Minibinder variants against a Microbacterium Lrp/AsnC family regulator

The binder covered a surface made of short stretches of helix, neighbouring strands and a loop near the C-terminus of the target, an Lrp/AsnC family transcriptional regulator from Microbacterium. The binder was an 80-residue minibinder that met this surface with two helices.

Target sequence: MVALDETDRAILEELRHDARASMTAIADAVHISRAGAHARIKRLTDAGVITGYSVRTDPVLLGHHASAYVTLAIEQATWQAVSERLRSIPEIEHMALVGGDFDVILLVRANDARDLRRIVLEDIQAIPSIRSTKTTLIFEDYPRN

Starting binder: SYWELVDEFYELYQQYLELKQRVKKGGSPKAERLLREIERYLAAIVRGLNNGADPEKIRRLFRELRRVIRELKREIKRLQ

Predicted starting complex, target first:
Amino acid sequence: MVALDETDRAILEELRHDARASMTAIADAVHISRAGAHARIKRLTDAGVITGYSVRTDPVLLGHHASAYVTLAIEQATWQAVSERLRSIPEIEHMALVGGDFDVILLVRANDARDLRRIVLEDIQAIPSIRSTKTTLIFEDYPRN
Amino acid sequence: SYWELVDEFYELYQQYLELKQRVKKGGSPKAERLLREIERYLAAIVRGLNNGADPEKIRRLFRELRRVIRELKREIKRLQ
């Protein structure tokens, strides 16, 4: 893990707030030169702290009207194959291998309830190593932006 | 089936969002009370769906929710 100083963290926070901020605006906000800010951002990118840039979107306006957390119990020693299959499902926004009563938790964003049903019953449950699934419906969520 | 109930829930939730917006623009004390009652039914239904409640209990909640929705729609029409 790369050691981050306070200036690095301030630059990252400025970029989290506005990834389109100019180098001048970032440098001014954290009280360093433009060259210094540029060098730090390059170092953070080269080290893998900055993995990329994206847009924030509203899931409802994108047409994602039915979302759920789906928990899975899977056959032992099958995570590699299961994860490869799960990564091919575009409606899965996030997945995590967890410890506890279940082995995997997914965040699924579907267009509607029919689509959510299809994803759970046909795309996910069709994976051979999945022993069981549980779907917890989200009717309102609060993504961090 | 369970998934039919899920589909009905999301359909009624979308109607609720539309009604909520209309009440915000020009409601009444009665419309506000009806909207809150709709919210209570929606919360009870999703809780039941997530916890495996008896489908008949969930269907009864849907019937009551639809009744309150109709009543709110009538109230909004009266105000227009």

All structures and binding outcomes here came from computation rather than experiment. Each variant was built on and compared with the reference, meaning the best design up to that point. Replacements always refer to binder residues.

Variant 1. W3E replaced a tryptophan in the first helix that lay against target L116, R117, V120 and L121. Predicted affinity diminished relative to the reference. The variant could not be placed reliably on the target. A small, charged glutamate probably could not cover this largely nonpolar patch as the indole ring had, even with target R117 nearby.

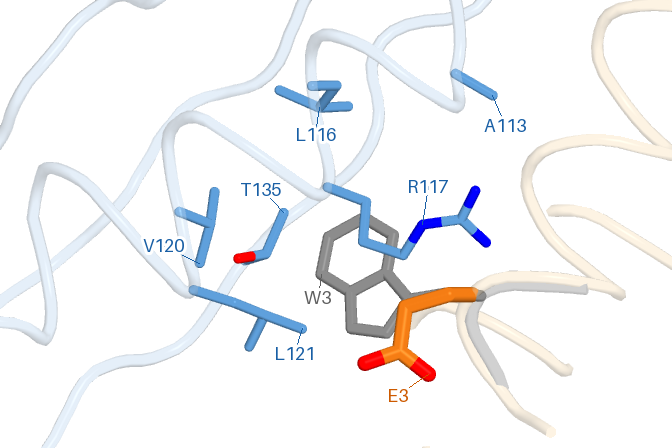
W3E, overlaid on the earlier pose near target L116, R117, V120 and L121, with the old side chain gray, the new one orange and target residues blue. In every panel, a dashed line is a polar contact in that particular model; the text goes by what most predictions agree on, which may be fewer bonds.

Variant 2. Q14L and E39Q changed a glutamine that grazed target H65 and a second-helix glutamate with no lasting target contact. Together they likely made a tighter binder, which became the reference. L14 rested on target H65 and Q39 on target F139, while binder L17 and A43 gained contacts with target V60 and F139, respectively. Better nonpolar packing or the removal of a negative charge near target E140 could each have helped.

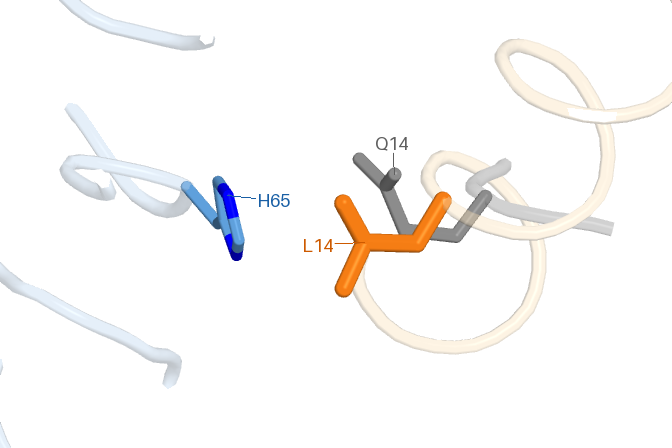
Q14L beside target H65.

Variant 3. F9L and N50R replaced a phenylalanine lying on target F139 and an asparagine that touched target T136 and L137 and hydrogen-bonded to the L137 backbone. The predicted verdict was a large loss. No dependable binding pose emerged. Losing the aromatic contact, the backbone bond or both may have been responsible.

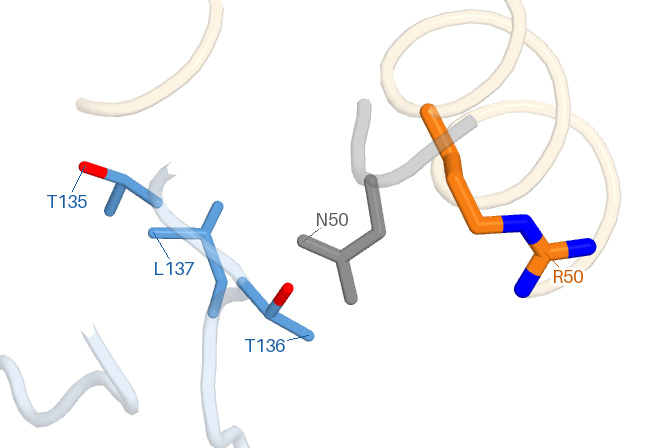
N50R beside target T135, T136 and L137.

Variant 4. Q21R changed a first-helix residue that made no consistent contact with the target. The prediction classed it as affinity-neutral, and it was not kept. The arginine also stayed clear of the target, which probably explains why the added charge mattered so little.

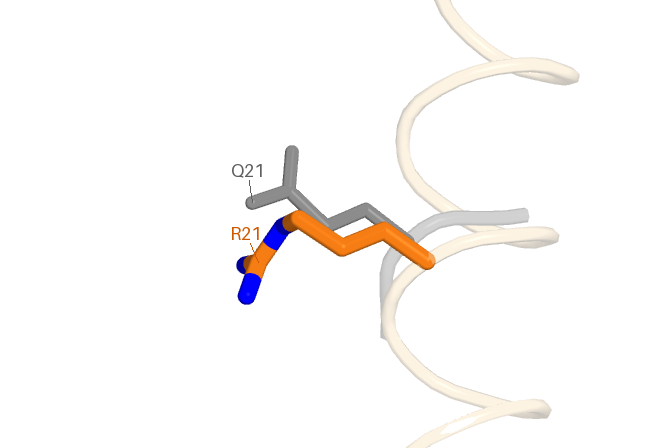
Q21R, with no target residue close enough to be drawn.

Variant 5. Y10L and L14S removed a tyrosine that contacted target H65 and A66 and hydrogen-bonded to the backbone of target S67 and I138, along with the leucine on H65. Modelled affinity fell below that of the reference. L10 touched target A66 and A113 without the hydrogen bonds, and S14 lost hold of the target. Uncovering H65 from both positions at once was a plausible cause.

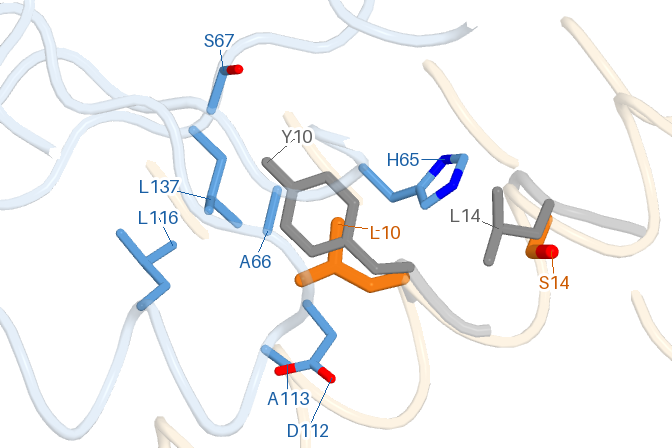
Y10L and L14S near target H65, A66, S67 and A113.

Variant 6. Y13R replaced a tyrosine that lay on target F139 and hydrogen-bonded to its backbone. The result was expected to bind more tightly and became the reference. R13 kept both interactions and binder Y16 joined it on F139, although binder Y10 lost its bond to target I138. Arginine may have suited this loop because its long chain can lie along a ring while its tip donates hydrogen bonds, here close to the acidic target E140.

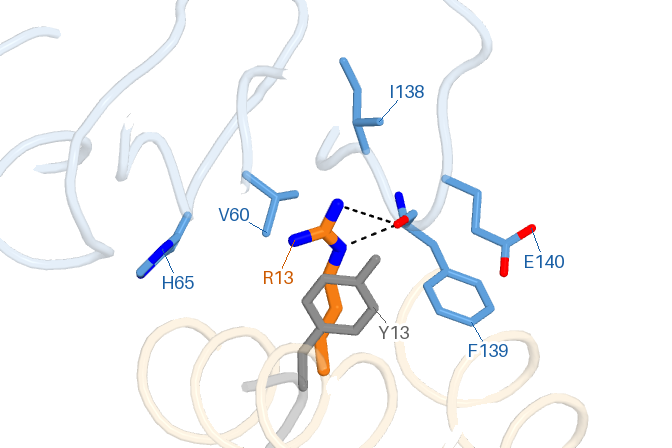
Y13R beside target I138, F139 and E140.

Variant 7. Y2W and N50H changed a tyrosine that brushed target T135 and L137, and the asparagine bonded to the backbone of target L137. The computed verdict was a loss. Both new residues reproduced the old contacts. Elsewhere, binder R13 gained backbone bonds and binder L17 reached target E140, but binder Y10, A43 and V46 lost packing against target H65, F139 and L137, respectively. These mixed shifts gave no clear explanation.

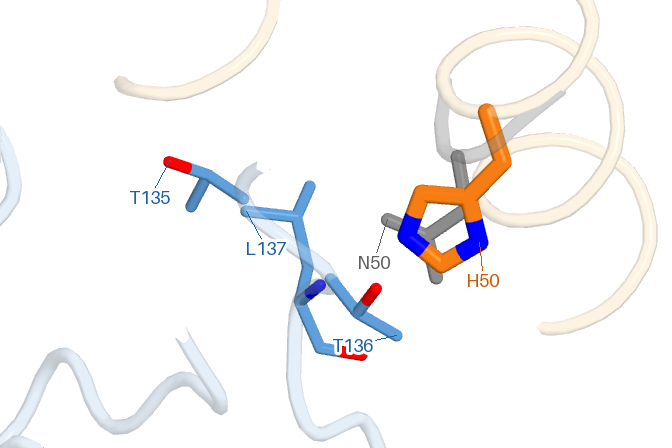
N50H beside target T135, T136 and L137.

Variant 8. Y10V shortened the tyrosine, which by then touched target H65, A66, L116 and L137 and bonded to the backbone of target S67. It was predicted to be affinity-neutral, and the reference stood. V10 retained only the H65 and A66 contacts. Apparently neither the ring nor its hydrogen bond was essential, and a small nonpolar group could serve.

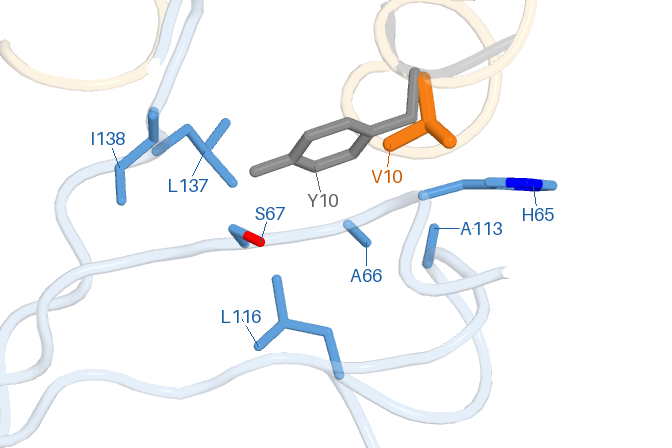
Y10V among target H65, A66, S67, L116 and L137.

Variant 9. V6K and Y10T replaced a valine resting on target L137 and the same tyrosine. Predicted affinity dropped sharply. K6 still touched L137, T10 touched only target A66, and binder L49 lost its contact with L137. Since the similarly sized valine had been tolerated at position 10, the likely problem was polarity, from the threonine hydroxyl, the lysine charge or both.

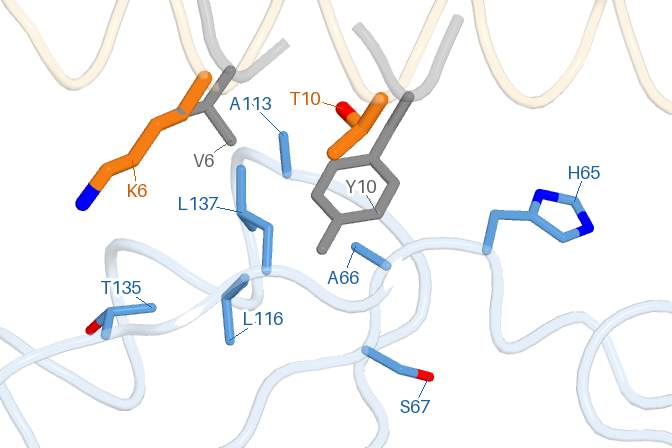
V6K and Y10T near target A66, A113 and L137.

Variant 10. V6A trimmed the valine on target L137. The binder was expected to be neither tighter nor looser, and the replacement was not adopted. A6 only skimmed target A113 and L137, suggesting that bulk at this position contributed little.

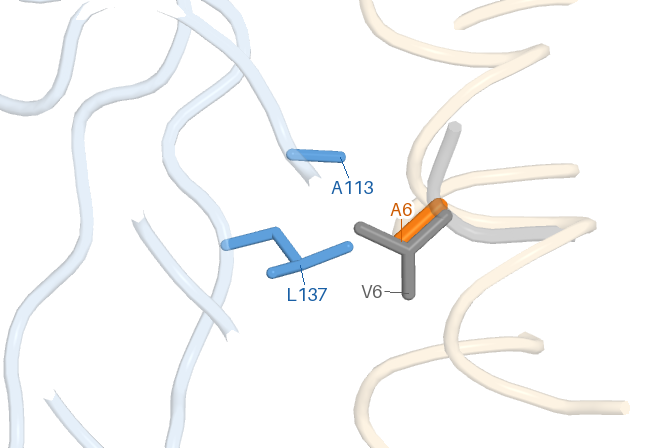
V6A beside target A113 and L137.

Variant 11. Y10F and L17F removed the hydroxyl from the tyrosine bonded to target S67 and enlarged a leucine that touched target V60. The predicted verdict was a gain, and the pair entered the reference. F10 kept the contacts with target H65, A66, L116 and L137, F17 spanned target V60 and E140, and binder R13 gained a bond to the backbone of target I138. Binder Y16 lost a hydrogen bond to E140, and binder V46 left target F139. Nonpolar coverage may have outweighed these losses, though neither replacement was tested alone.

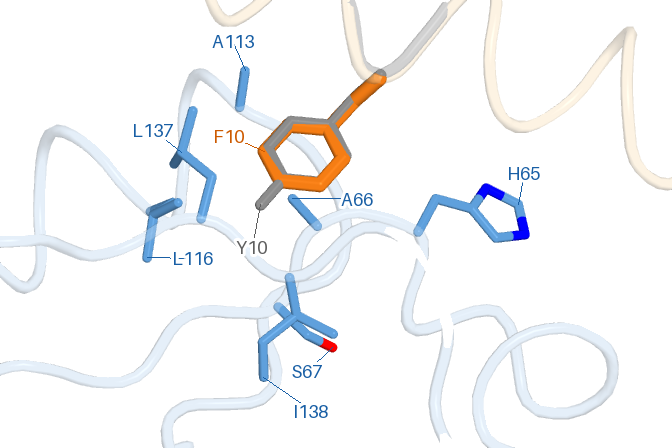
Y10F among target H65, A66, S67, L116 and L137.

Variant 12. F17L and Q39K changed the phenylalanine on target V60 and E140 and the glutamine on target F139. The pair was classed as neutral for predicted affinity and was not retained. L17 touched only V60, while K39 stayed on F139 and formed a salt bridge with E140. Binder K20 lost its own salt bridge to E140, and binder R13 its bond to target I138. One ion pair seemed simply to have been traded for another.

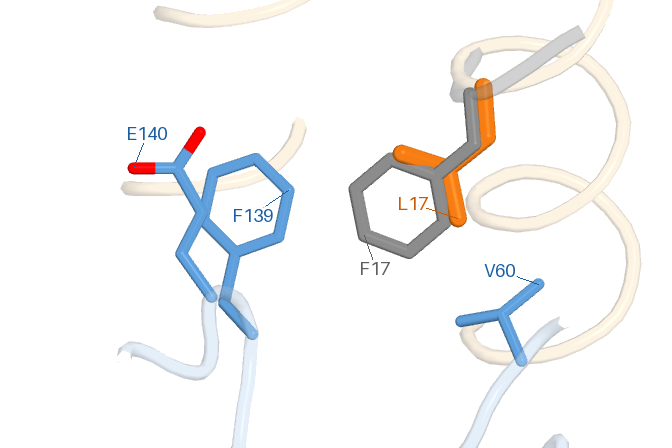
F17L beside target V60, F139 and E140.

Variant 13. F9Y and F10I altered adjacent phenylalanines, the first on target F139 and the second among target H65, A66, L116 and L137. Computed affinity declined. Y9 contacted L137 instead of F139, and I10 reached only H65 and A66. Binder A43 also left F139, and binder R13 lost its bond to target I138. Valine had made the same reduced contacts at position 10 without harm, so the disturbance around F139 was the likelier cause, though this was not isolated.

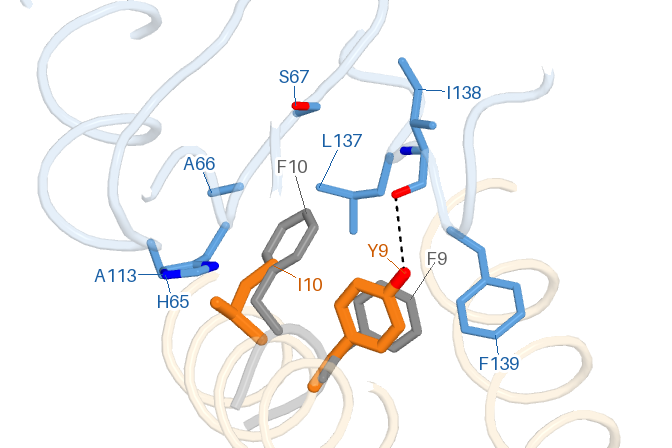
F9Y and F10I near target H65, A66, L137 and F139.

Variant 14. F10L, L14R and L49W changed that second phenylalanine, the leucine on target H65 and a second-helix leucine on target L137. They likely made a much looser binder. The modelling found no trustworthy pose. Reduced packing at position 10, a charge beside H65 and crowding at L137 were all possible causes that could not be separated.

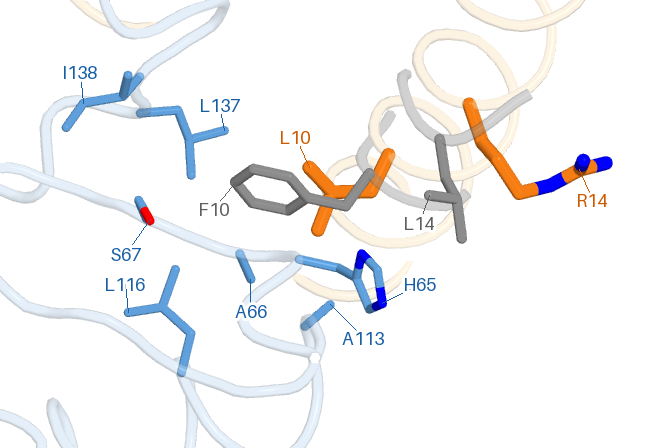
F10L and L14R near target H65, A66, L116 and L137.

Variant 15. R13E, F17L and V46A replaced the arginine bonded to the backbone of target I138 and F139, the ring on target V60 and E140, and a valine on target L137. The modelled verdict was a large loss. E13 still touched F139 but made neither bond, while L17 and A46 only grazed V60 and F139, respectively. Binder Q39 gained a bond to E140, but binder Y16 and Q39 came off F139 and binder N50 packed less against L137. Glutamate cannot donate hydrogen bonds to backbone carbonyls and may have been repelled by E140, probably compounding the thinner packing.

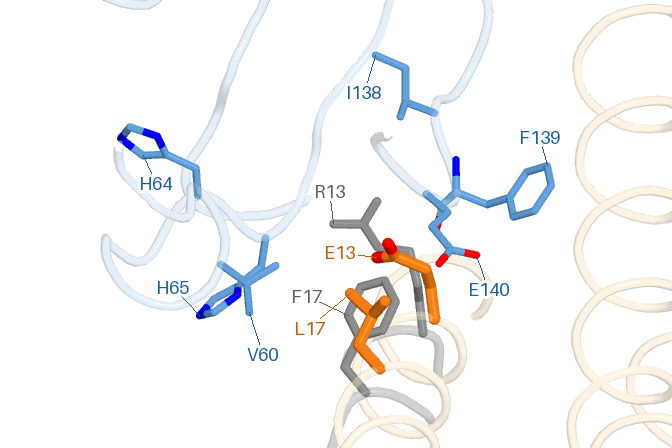
R13E and F17L near target V60, I138, F139 and E140.

Variant 16. L42R and V46L changed second-helix residues that rested on target F139 and L137, respectively. The prediction classed them as strongly affinity-reducing. R42 still touched F139 and L46 touched both residues, but binder R13 lost its backbone bonds and its contact with F139. The added bulk, or a second positive charge nearby, may have displaced R13 from the loop.

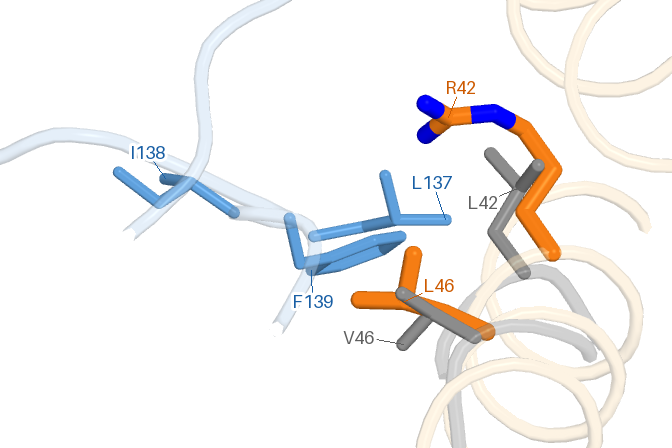
L42R and V46L beside target L137, I138 and F139.

Variant 17. F10Y and R13Q changed the ring among target H65, A66, L116 and L137, and the arginine bonded to the backbone of target I138 and F139. Predicted affinity was lower than in the reference. Y10 regained the bond to target S67 but lost H65, Q13 preserved the arginine's contacts, and binder V46 reached F139. With the backbone bonds intact, the missing positive charge or the restored hydroxyl may have been the cost.

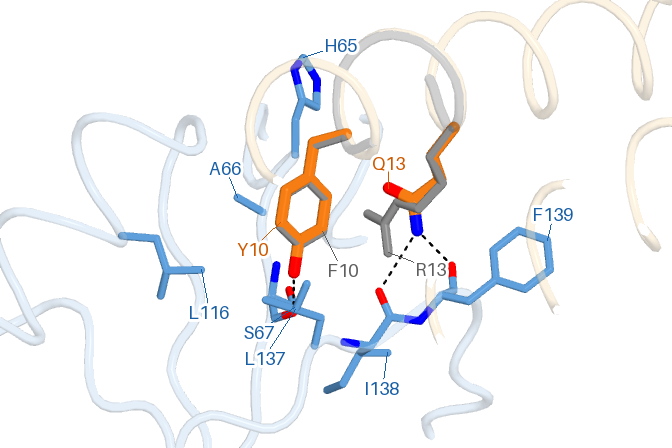
F10Y and R13Q near target H65, S67, I138 and F139.

Variant 18. Y2W, Q21R and G48M changed the tyrosine that brushed target T135 and L137 and two residues without regular target contacts. The binder was expected to be tighter and became the reference. W2 settled onto T135 and L137, R21 just reached target L61, and M48 stayed off the interface. Binder Q39 gained a bond to target E140, and binder V46 a contact with target F139. The larger ring may have helped, as may replacing a glycine within a helix. However, Y2W had fared worse alongside N50H and Q21R alone had been neutral, so no single replacement could be credited.

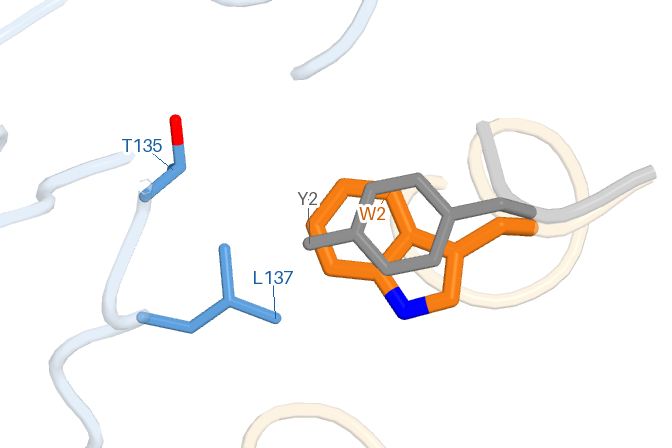
Y2W beside target T135 and L137.

This last reference was the best design overall, carrying Y2W, Y10F, Y13R, Q14L, L17F, Q21R, E39Q and G48M. It was predicted to bind far better than the starting design, with a confidently modelled interface.

Final binder: SWWELVDEFFELRLQYFELKRRVKKGGSPKAERLLREIQRYLAAIVRMLNNGADPEKIRRLFRELRRVIRELKREIKRLQ

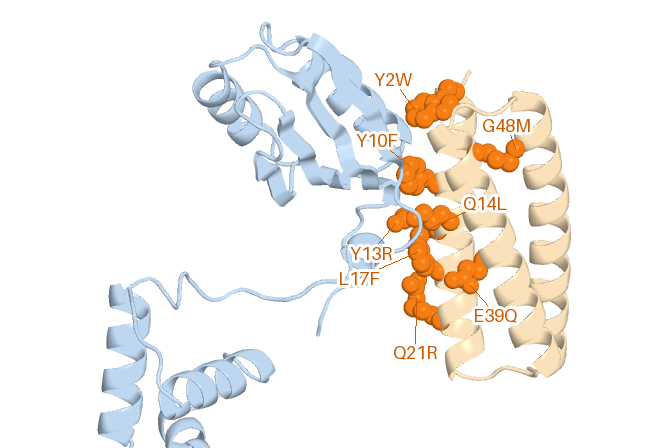
The final complex, with the target pale blue, the binder pale orange and side chains that differ from the start shown as orange spheres.

Overall, the predictions favored nonpolar coverage of target L137 and F139, combined with hydrogen bonds to the backbone of that stretch. Binder F9, Y16, Q39, L42, A43 and V46 gathered around F139, while binder W2, V6, F10, V46 and L49 covered L137. Binder R13 and N50 supplied the backbone bonds, with arginine at position 13 preferred over tyrosine. Binder W3 covered the patch around target L116 and L121, and binder L14 and F17 extended the interface to target H65 and V60. Position 10 accepted valine, though phenylalanine featured in the best design, and position 6 accepted alanine. Target E140 was partnered by binder K20 and Q39.

The predictions disfavored glutamate at binder position 3. They also went against combinations that put charged or polar side chains at positions 6, 10, 14 or 42, took the positive charge from position 13, replaced F9 or N50, or enlarged V46 or L49. Because those replacements came in groups, their individual costs remained uncertain.